# Side-chain swaps in an antibody Fv against an FHA domain

The starting design is an antibody Fv modelled against the loops and neighboring strands of an FHA domain-containing protein from Pseudomonadota.

Starting design: VH: QVQLVQSGGEVKKPGASVKVSCKASGYTFTNFLISWVRQAPGQGLEWMGWIHFSKGFTNYEQKFQGRVTMTTDTSTGTAYMELRSLTSDDTAVYYCARTPLPTYEHPGIAAMDVWGQGTTVTVSS VL: DIQLTQSPDSLAVSLGERATINCKSSQSLFNEDYDKDFLAWYQQKPGQPPKLLIYWASTRESGVPDRFSGSGSGTDFTLTISSLQAEDVAVYYCQQNHNGLFTFGGGTKVDIK

Target: MASLSQLVDSVVVTTFEVDKPEVRVGRRADNDIRIDEISVSGHHALIECVANAYLEGTVDYYITDRSSTNGTFVNDLRISDRQRLNSGDRVRIGWNEFRFVDEDESAMEKTAYILD

The predicted pose of the binder on its target:
């Protein structure tokens, strides 16, 4: 299960589910995640959910910019190509900040480390 | 009147850093980007990146990732660009320039409408 | 990322004659949210910062003389100076905005013949 949570001053104000093979992100109403804010392009970004060939039952997530005006950023870096999303990544779409969470990746990461 | 006034020229040694200031006046800062553009002697214009003046979000050109830091001080209306690990290839005039963002009443122009006077940075041994 | 190619690199034109500068983009510059091509033109005289002439491919910035005009769409754009004046000796740059990036063409130097 994955989500994209919008942040305002580091506080989650809205959470969107990433629950389709292709999740369209943009300002226009035909997107799966609609961000009705003027800095967001009508068809801004695409999040893809791809079955992992090596870890059966898991999904990898990718984000692509769809020729937006203001760009798409992952961890403060503008993306120019298809970019893998990891749990905890910060995503910026226009002037809108989000946190991406992949609960399966987070659970696996937690199990793999015994750290305090 | 709308103005961007930059700090004075600087001479630096290789490996040093430079921080150029750009003071904005005569307009409301909240709906503008500040771009930094440089021009080496006899060369064309090279866009380095922009910063959203009020929100502080940055966007750096790949060539400068890891070497540049852009900041703003909204209380003084000043933008800053810091370039680290200087080499002789960084000898250039550095400009700040603004871009209006779209609003419901003012569509964006996707261009730099007001430019600072430029700051000459010379990097030599 | 989008590349802009300007031609020619330099141009010599007699006073009062027409100067034509081309800018070609590797991808369409049409922005569907604004129904505009995001292509701008700048003039830079020696020792001066650049000055915005044209935005949205064909819209003149306030205070720019009527002899400057922009045309084109998609990937092919032209700056025209209908009657070259002595004060028009400069380097001209095209610029695009796409995917958060601002990119300049290589410049075209215009001189009097």
């Amino acid at each position: 299960m994955a989500s994209l949570s919008q942040l305002v001053d580091s506080v989650v104000v809205t959470t969107f589910e990433v629950d389709k093979p292709e999740v369209r992100v943009g300002r226009r109403a035909d997107n799966d995640i609609r961000i009705d804010e003027i800095s967001v392009s009508g068809h801004h970004a695409l999040i893809e959910c791809v079955a992992n060939a090596y870890l059966e039952g898991t999904v990898d997530y990718y984000i692509t910019d769809r020729s937006s005006t203001n760009g798409t950023f992952v961890n403060d870096l503008r993306i120019s190509d298809r970019q893998r999303l990891n749990s905890g990544d910060r995503v910026r779409i226009g002037w809108n900040e989000f946190r991406f969470v992949d609960e399966d990746e987070s659970a696996m990461e937690k199990t793999a480390y015994i750290l305090d | 009147q709308v103005q961007l006034v930059q700090s004075g020229g600087e001479v630096k040694k290789p490996g040093a850093s430079v921080k150029v200031s750009c003071k904005a006046s005569g307009y409301t800062f909240t709906n503008f980007l500040i771009s930094w553009v440089r021009q080496a002697p006899g060369q064309g214009l090279e866009w380095m990146g922009w910063i959203h003046f009020s929100k502080g979000f940055t966007n750096y050109e790949q060539k400068f990732q890891g070497r540049v830091t852009m900041t703003t001080d909204t209380s003084t209306g000043t933008a800053y660009m810091e370039l680290r690990s200087l080499t002789s290839d960084d000898t250039a005039v550095y400009y700040c320039a603004r871009t209006p963002l779209p609003t419901y009443e003012h569509p964006g122009i996707a261009a730099m409408d007001v430019w600072g006077q430029g700051t000459t940075v010379t990097v030599s041994s | 990322d989008i590349q802009l190619t300007q031609s020619p690199d330099s141009l010599a034109v007699s006073l009062g004659e027409r100067a034509t500068i081309n800018c070609k983009s590797s991808q369409s510059l049409f922005n569907e949210d604004y129904d505009k091509d995001f292509l701008a033109w700048y003039q830079q005289k020696p020792g001066q910062p650049p000055k915005l002439l044209i935005y949205w491919a064909s819209t003149r910035e306030s205070g720019v003389p009527d002899r400057f005009s922009g045309s084109g769409s998609g990937t092919d754009f032209t700056l025209t100076i209908s009657s070259l004046q002595a004060e028009d000796v400069a380097v001209y740059y095209c610029q695009q905005n796409h995917n958060g990036l601002f990119t300049f063409g290589g410049g075209t130097k215009v001189d009097i013949k």

All structures and outcomes here are computed predictions, with no binding measurements behind them. Binder residues carry H: or L: for the heavy or light chain and are numbered sequentially along each; target residues have no prefix.

The heavy chain surrounds W95 with H:L33, H:W50, H:H52, H:K55, H:F57 and H:L101. CDR-L3 runs alongside a target loop, with backbone hydrogen bonds from L:N99 to S68 and from L:G100 to T69. Each candidate is built from and compared with the parent, the best design so far.

## H:L101Y/L:H98F/L:G100P

These swaps bring a large predicted loss, and no reliable binding geometry emerges. In the parent, H:L101 rests on W95 and L:H98 hydrogen-bonds to S67. Phenylalanine cannot make that bond, and proline may disturb the backbone pairing with T69.

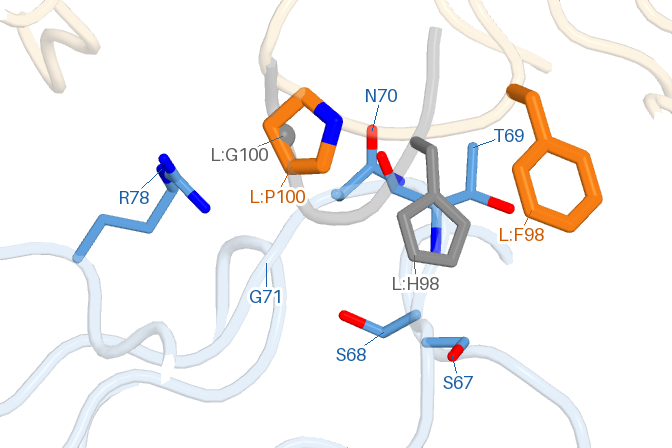
L:G100P and L:H98F near S67, T69 and N70, with old side chains gray, new ones orange and target residues blue. Each close-up shows one of several predicted models, with close polar atoms joined by dashes; the text follows the consensus of the predictions, so the two can differ.

## H:L33H/H:F57A/L:G100E

Predicted affinity falls sharply. The model cannot place this candidate with confidence. Two hydrophobic neighbors of W95 change and a charge arrives beside T69, any of which could be responsible.

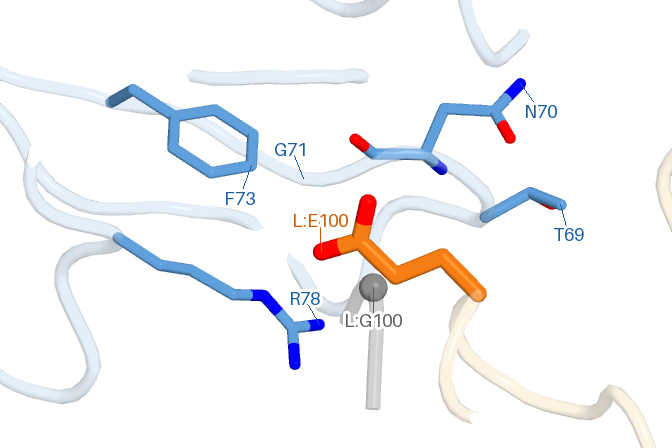
L:G100E beside T69, N70 and F73.

## H:P102D/L:G100A

This pair is a predicted gain and becomes the parent. H:D102 lies against I38, as proline did. L:A100 keeps the backbone bond to T69 and adds contact with N70, while L:D33 loses its salt bridge to R27. The methyl group may fill a small gap, though neither swap is tested alone.

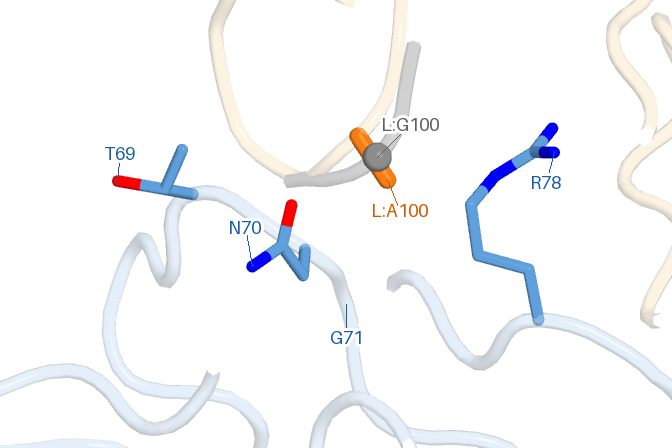
L:G100A beside T69, N70 and G71.

## H:N59D/L:H98T

The candidate is inferior by the score. H:D59 turns a hydrogen bond with R78 into a salt bridge, but L:T98 loses histidine's bond to S67 and only grazes S68 and T69. The shorter reach may cost more than the charge pair returns.

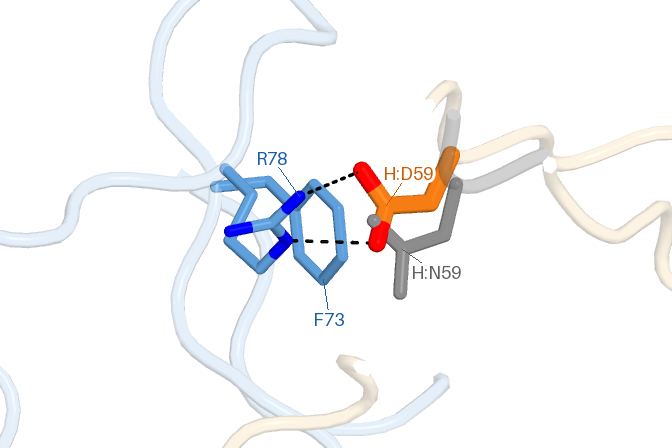
H:N59D with F73 and R78.

## H:K55H/H:T58V

Predicted affinity is essentially unchanged, so the parent stays. Histidine takes over lysine's contact with W95, and valine, like threonine, only skims F73 and R92.

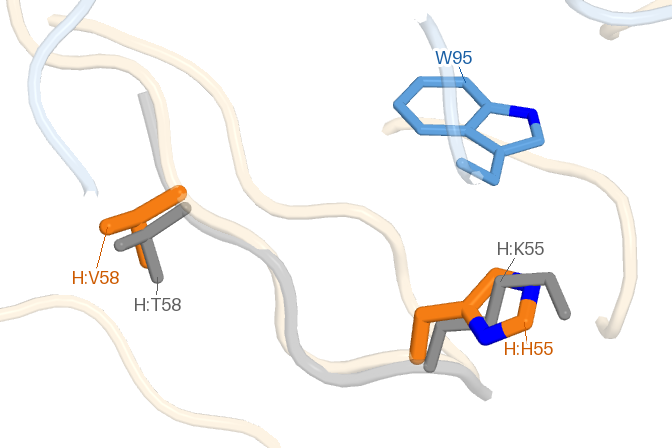
H:T58V and H:K55H, shown with W95.

## H:H52V/L:D33Y/L:F38N

By the model, this candidate is far less likely to bind, and its placement is uncertain. It replaces a histidine lying against W95 and an aspartate that pairs with R28 and bonds to the G42 backbone. Either could matter; L:F38 had only brushed T69.

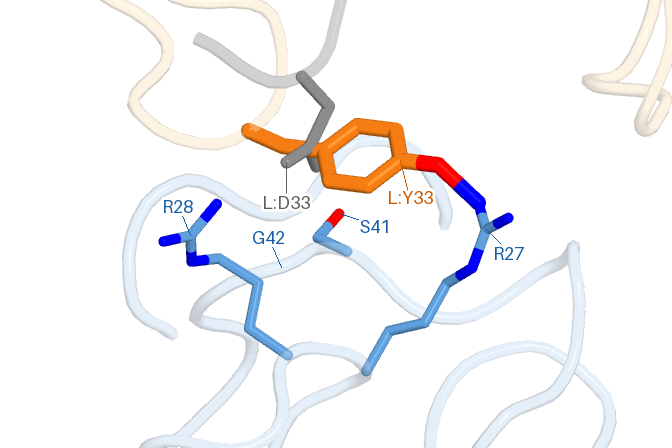
L:D33Y near R27, R28, S41 and G42.

## H:L101Q/L:H98V/L:A100Y

A large predicted loss follows. H:Q101 retains little of leucine's contact with W95, and L:V98 cannot bond to S67. L:Y100 reaches further, hydrogen-bonding to R78 and the I79 backbone, but gives up the backbone bond to T69. Its bulk may push the paired loops apart.

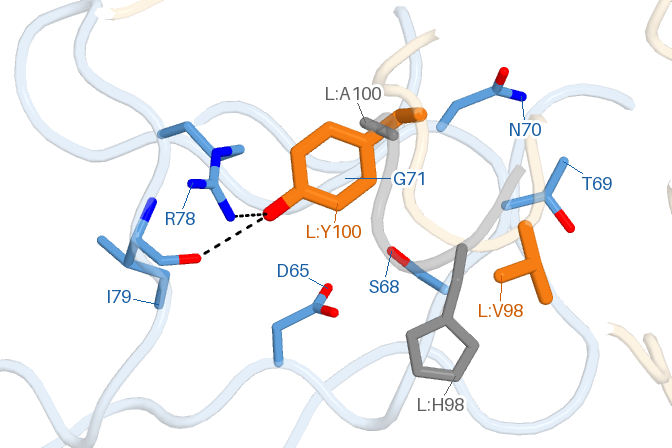
L:A100Y and L:H98V with S68, T69, R78 and I79.

## H:F57Y/H:D102S/H:Y104S

This candidate is level with the parent by the score and is not kept. H:Y57 preserves the ring's contacts with R92, W95 and E97 and adds a hydrogen bond to E97. H:S102 still meets I38, while H:S104 largely loses it. These effects may cancel.

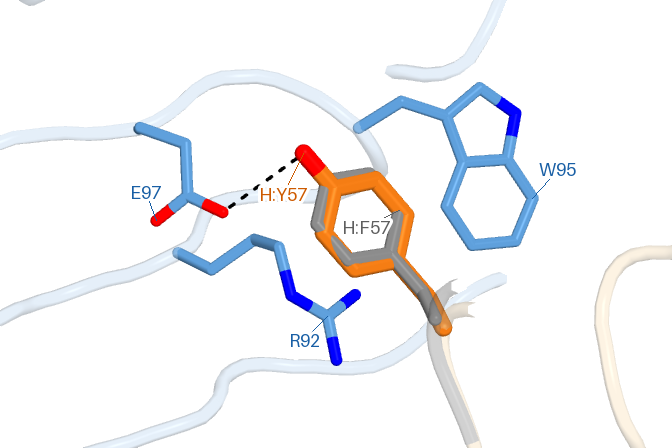
H:F57Y with R92, W95 and E97.

## H:T58K/L:E32S/L:N99P

Predicted affinity falls. H:K58 remains peripheral, and L:S32 loses the bonds to R28 and H43. L:P99 touches S67 but no longer pairs with the S68 backbone, plausibly because proline restricts the loop and lacks an amide hydrogen.

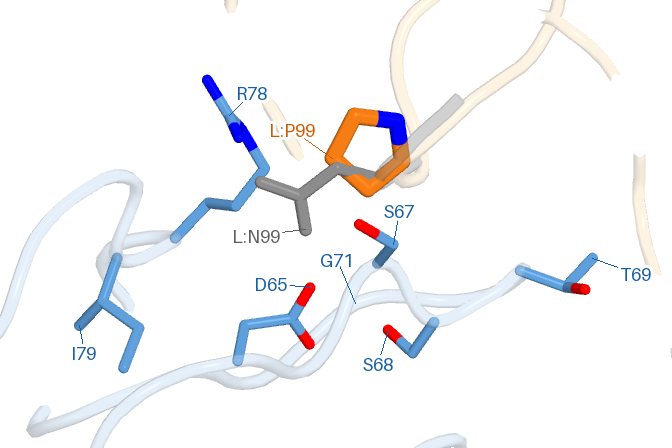
L:N99P near D65, S67, S68 and T69.

## L:E32D/L:A100M

The pair is far inferior by the score. L:D32 lets go of R28 and H43, and the salt bridge from L:D33 to R28 disappears. L:M100 still touches N70 but loses the T69 backbone bond, again suggesting limited room there.

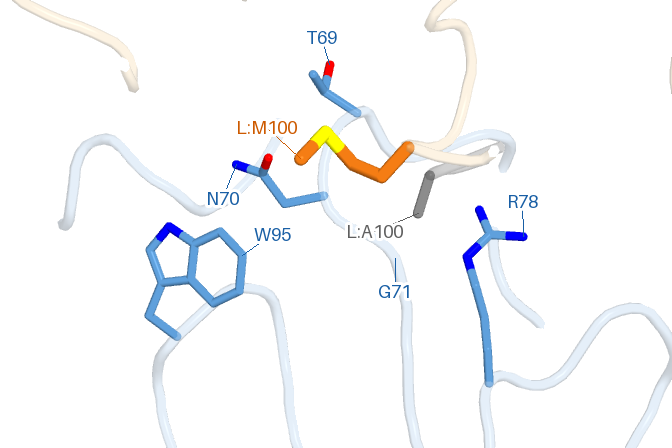
L:A100M near T69, N70 and W95.

## H:H106K/L:F38L/L:N97Y

Predicted affinity rises, and all three swaps are carried forward. Where L:N97 hardly reached T69, tyrosine lies against it and hydrogen-bonds to N70. L:N99 gains bonds to D65 and the S68 backbone, and R78 trades a bond with H:N59 for a salt bridge with L:D1. H:K106 and L:L38 make little or no target contact, so tyrosine is the likeliest contributor, though it is not isolated.

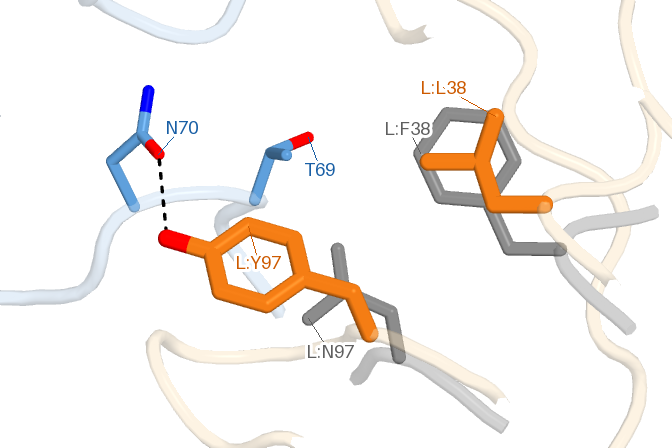
L:N97Y and L:F38L with T69 and N70.

## H:F57Q/L:Y97L/L:A100L

The result is a large predicted loss, with no dependable model of the complex. The swaps remove one ring from R92, W95 and E97 and another from T69 and N70. Leucine may also crowd the space where alanine meets N70 and F73.

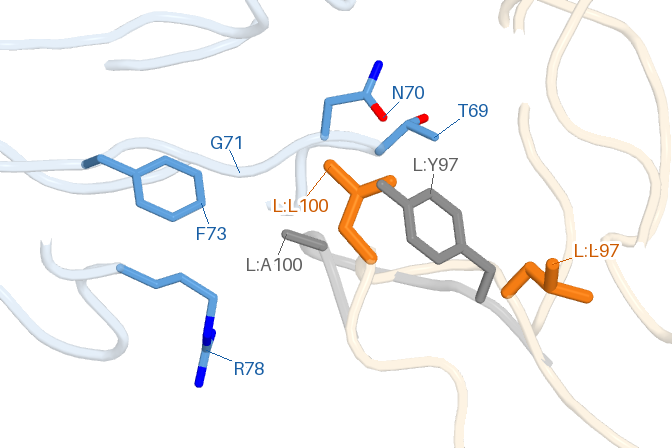
L:A100L and L:Y97L laid onto the parent's pose, near T69, N70 and F73.

## H:K55Y/L:Y97T/L:L101W

The model rates this candidate less likely to bind. H:Y55 and L:W101 keep the contacts with W95 and R78, respectively. L:T97 loses hold of T69 and N70, and L:N99 sheds bonds to D65, S68 and T69. Tyrosine at L:97 may therefore help brace the loop.

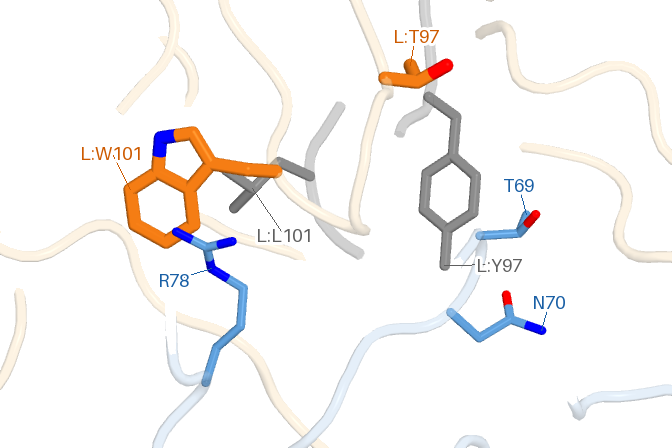
L:Y97T and L:L101W with T69, N70 and R78.

## L:E32D/L:Y34F/L:A100G

Predicted affinity holds about steady, and the parent is retained. L:D32 and L:F34 make only glancing contact. Glycine keeps the T69 backbone bond but loses alanine's packing against N70 and F73. L:D33 shifts from R28 to R27 and gains bonds to S41 and T69, which may compensate.

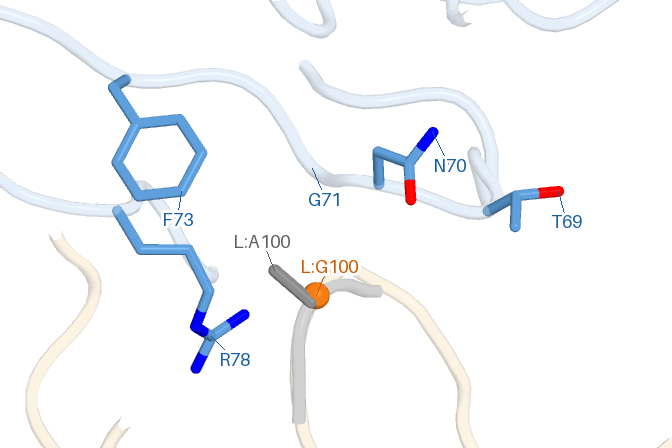
L:A100G beside T69, N70 and F73.

## H:L33D/H:W50L/L:L101K

This set gives a predicted loss. H:L50 leaves F73 and scarcely reaches W95, while H:D33 puts a charge against the W95 ring. L:K101 withdraws from R78, perhaps through charge repulsion. Thinner hydrophobic cover over W95 is a plausible cost.

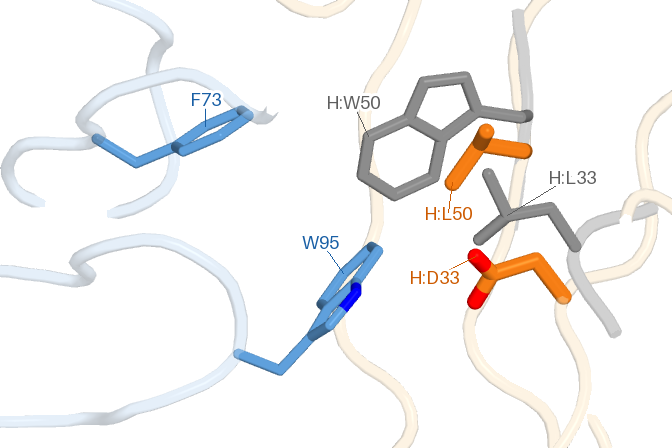
H:W50L and H:L33D with F73 and W95.

## L:Y97E/L:A100G

Predicted affinity falls steeply. L:E97 touches T69 but lacks tyrosine's bond to N70. L:G100 keeps its backbone bond, while L:N99 loses its own to T69 and L:H98 releases S67. Since glycine is tolerated alongside L:E32D/L:Y34F, glutamate is the likelier cause.

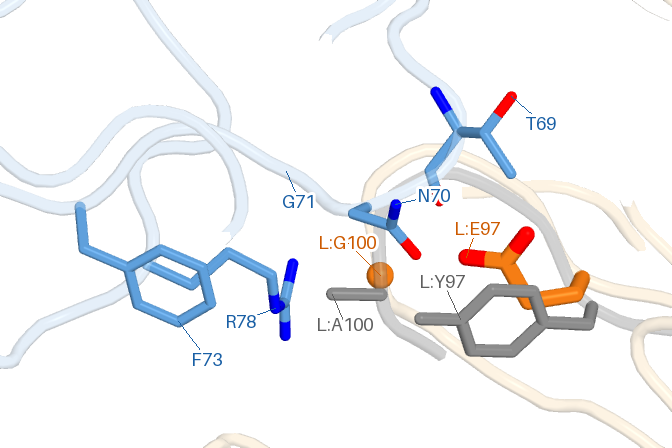
L:A100G and L:Y97E near T69, N70 and F73.

## H:T103N/L:N99K

By the score, this candidate is inferior. H:N103 loses only a faint contact with I38. L:K99 preserves the backbone pairing with S68 and T69 but drops asparagine's other bonds to D65, S68 and R78, suggesting that the short amide suits this polar site better.

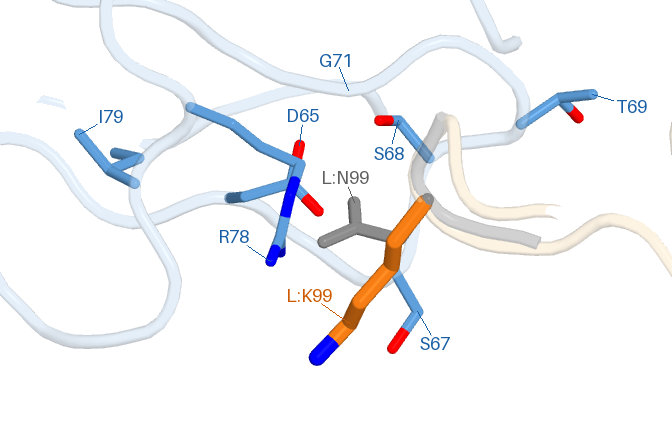
L:N99K near D65, S68, T69 and R78.

## The design carrying H:P102D/H:H106K/L:F38L/L:N97Y/L:G100A

The best design overall combines these five swaps. It shows a large predicted gain over the start, and its interface is modelled with confidence.

Final design: VH: QVQLVQSGGEVKKPGASVKVSCKASGYTFTNFLISWVRQAPGQGLEWMGWIHFSKGFTNYEQKFQGRVTMTTDTSTGTAYMELRSLTSDDTAVYYCARTPLDTYEKPGIAAMDVWGQGTTVTVSS VL: DIQLTQSPDSLAVSLGERATINCKSSQSLFNEDYDKDLLAWYQQKPGQPPKLLIYWASTRESGVPDRFSGSGSGTDFTLTISSLQAEDVAVYYCQQYHNALFTFGGGTKVDIK

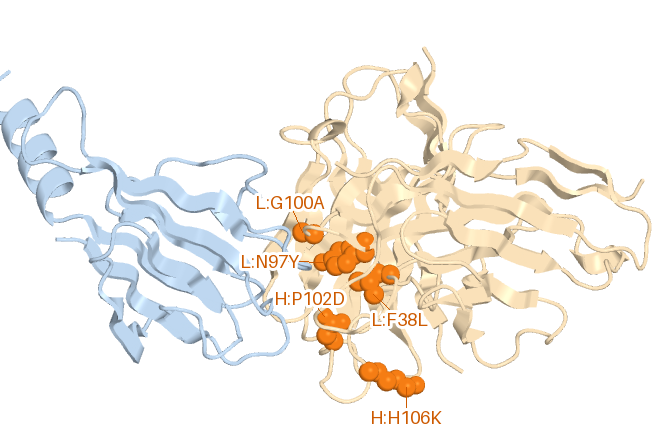
The whole final complex, with the target pale blue, the binder pale orange and side chains that differ from the start as orange spheres.

## What this target wants

Every candidate combines swaps, so preferences at single positions are inferences. The predictions favor a CDR-L3 that pairs backbone to backbone with S68 and T69. Around that pairing, they favor tyrosine at L:97 to reach N70, histidine at L:98 for S67, asparagine at L:99 for D65, S68 and R78, and a small residue, alanine or glycine, at L:100.

They also favor hydrophobic and aromatic cover over W95 and F73, notably from H:L33, H:W50, H:H52, H:F57 and H:L101, with tyrosine tolerated at H:57. Aspartate at L:33 suits the nearby R27 and R28, while H:55 and H:58 appear more permissive.

The predictions disfavor proline in the paired stretch, anything larger than alanine at L:100, replacing the L:Y97 ring with a smaller or acidic side chain, and stripping hydrophobic cover from W95. An added hydrogen bond or salt bridge brings no predicted gain when these central contacts are given up alongside it.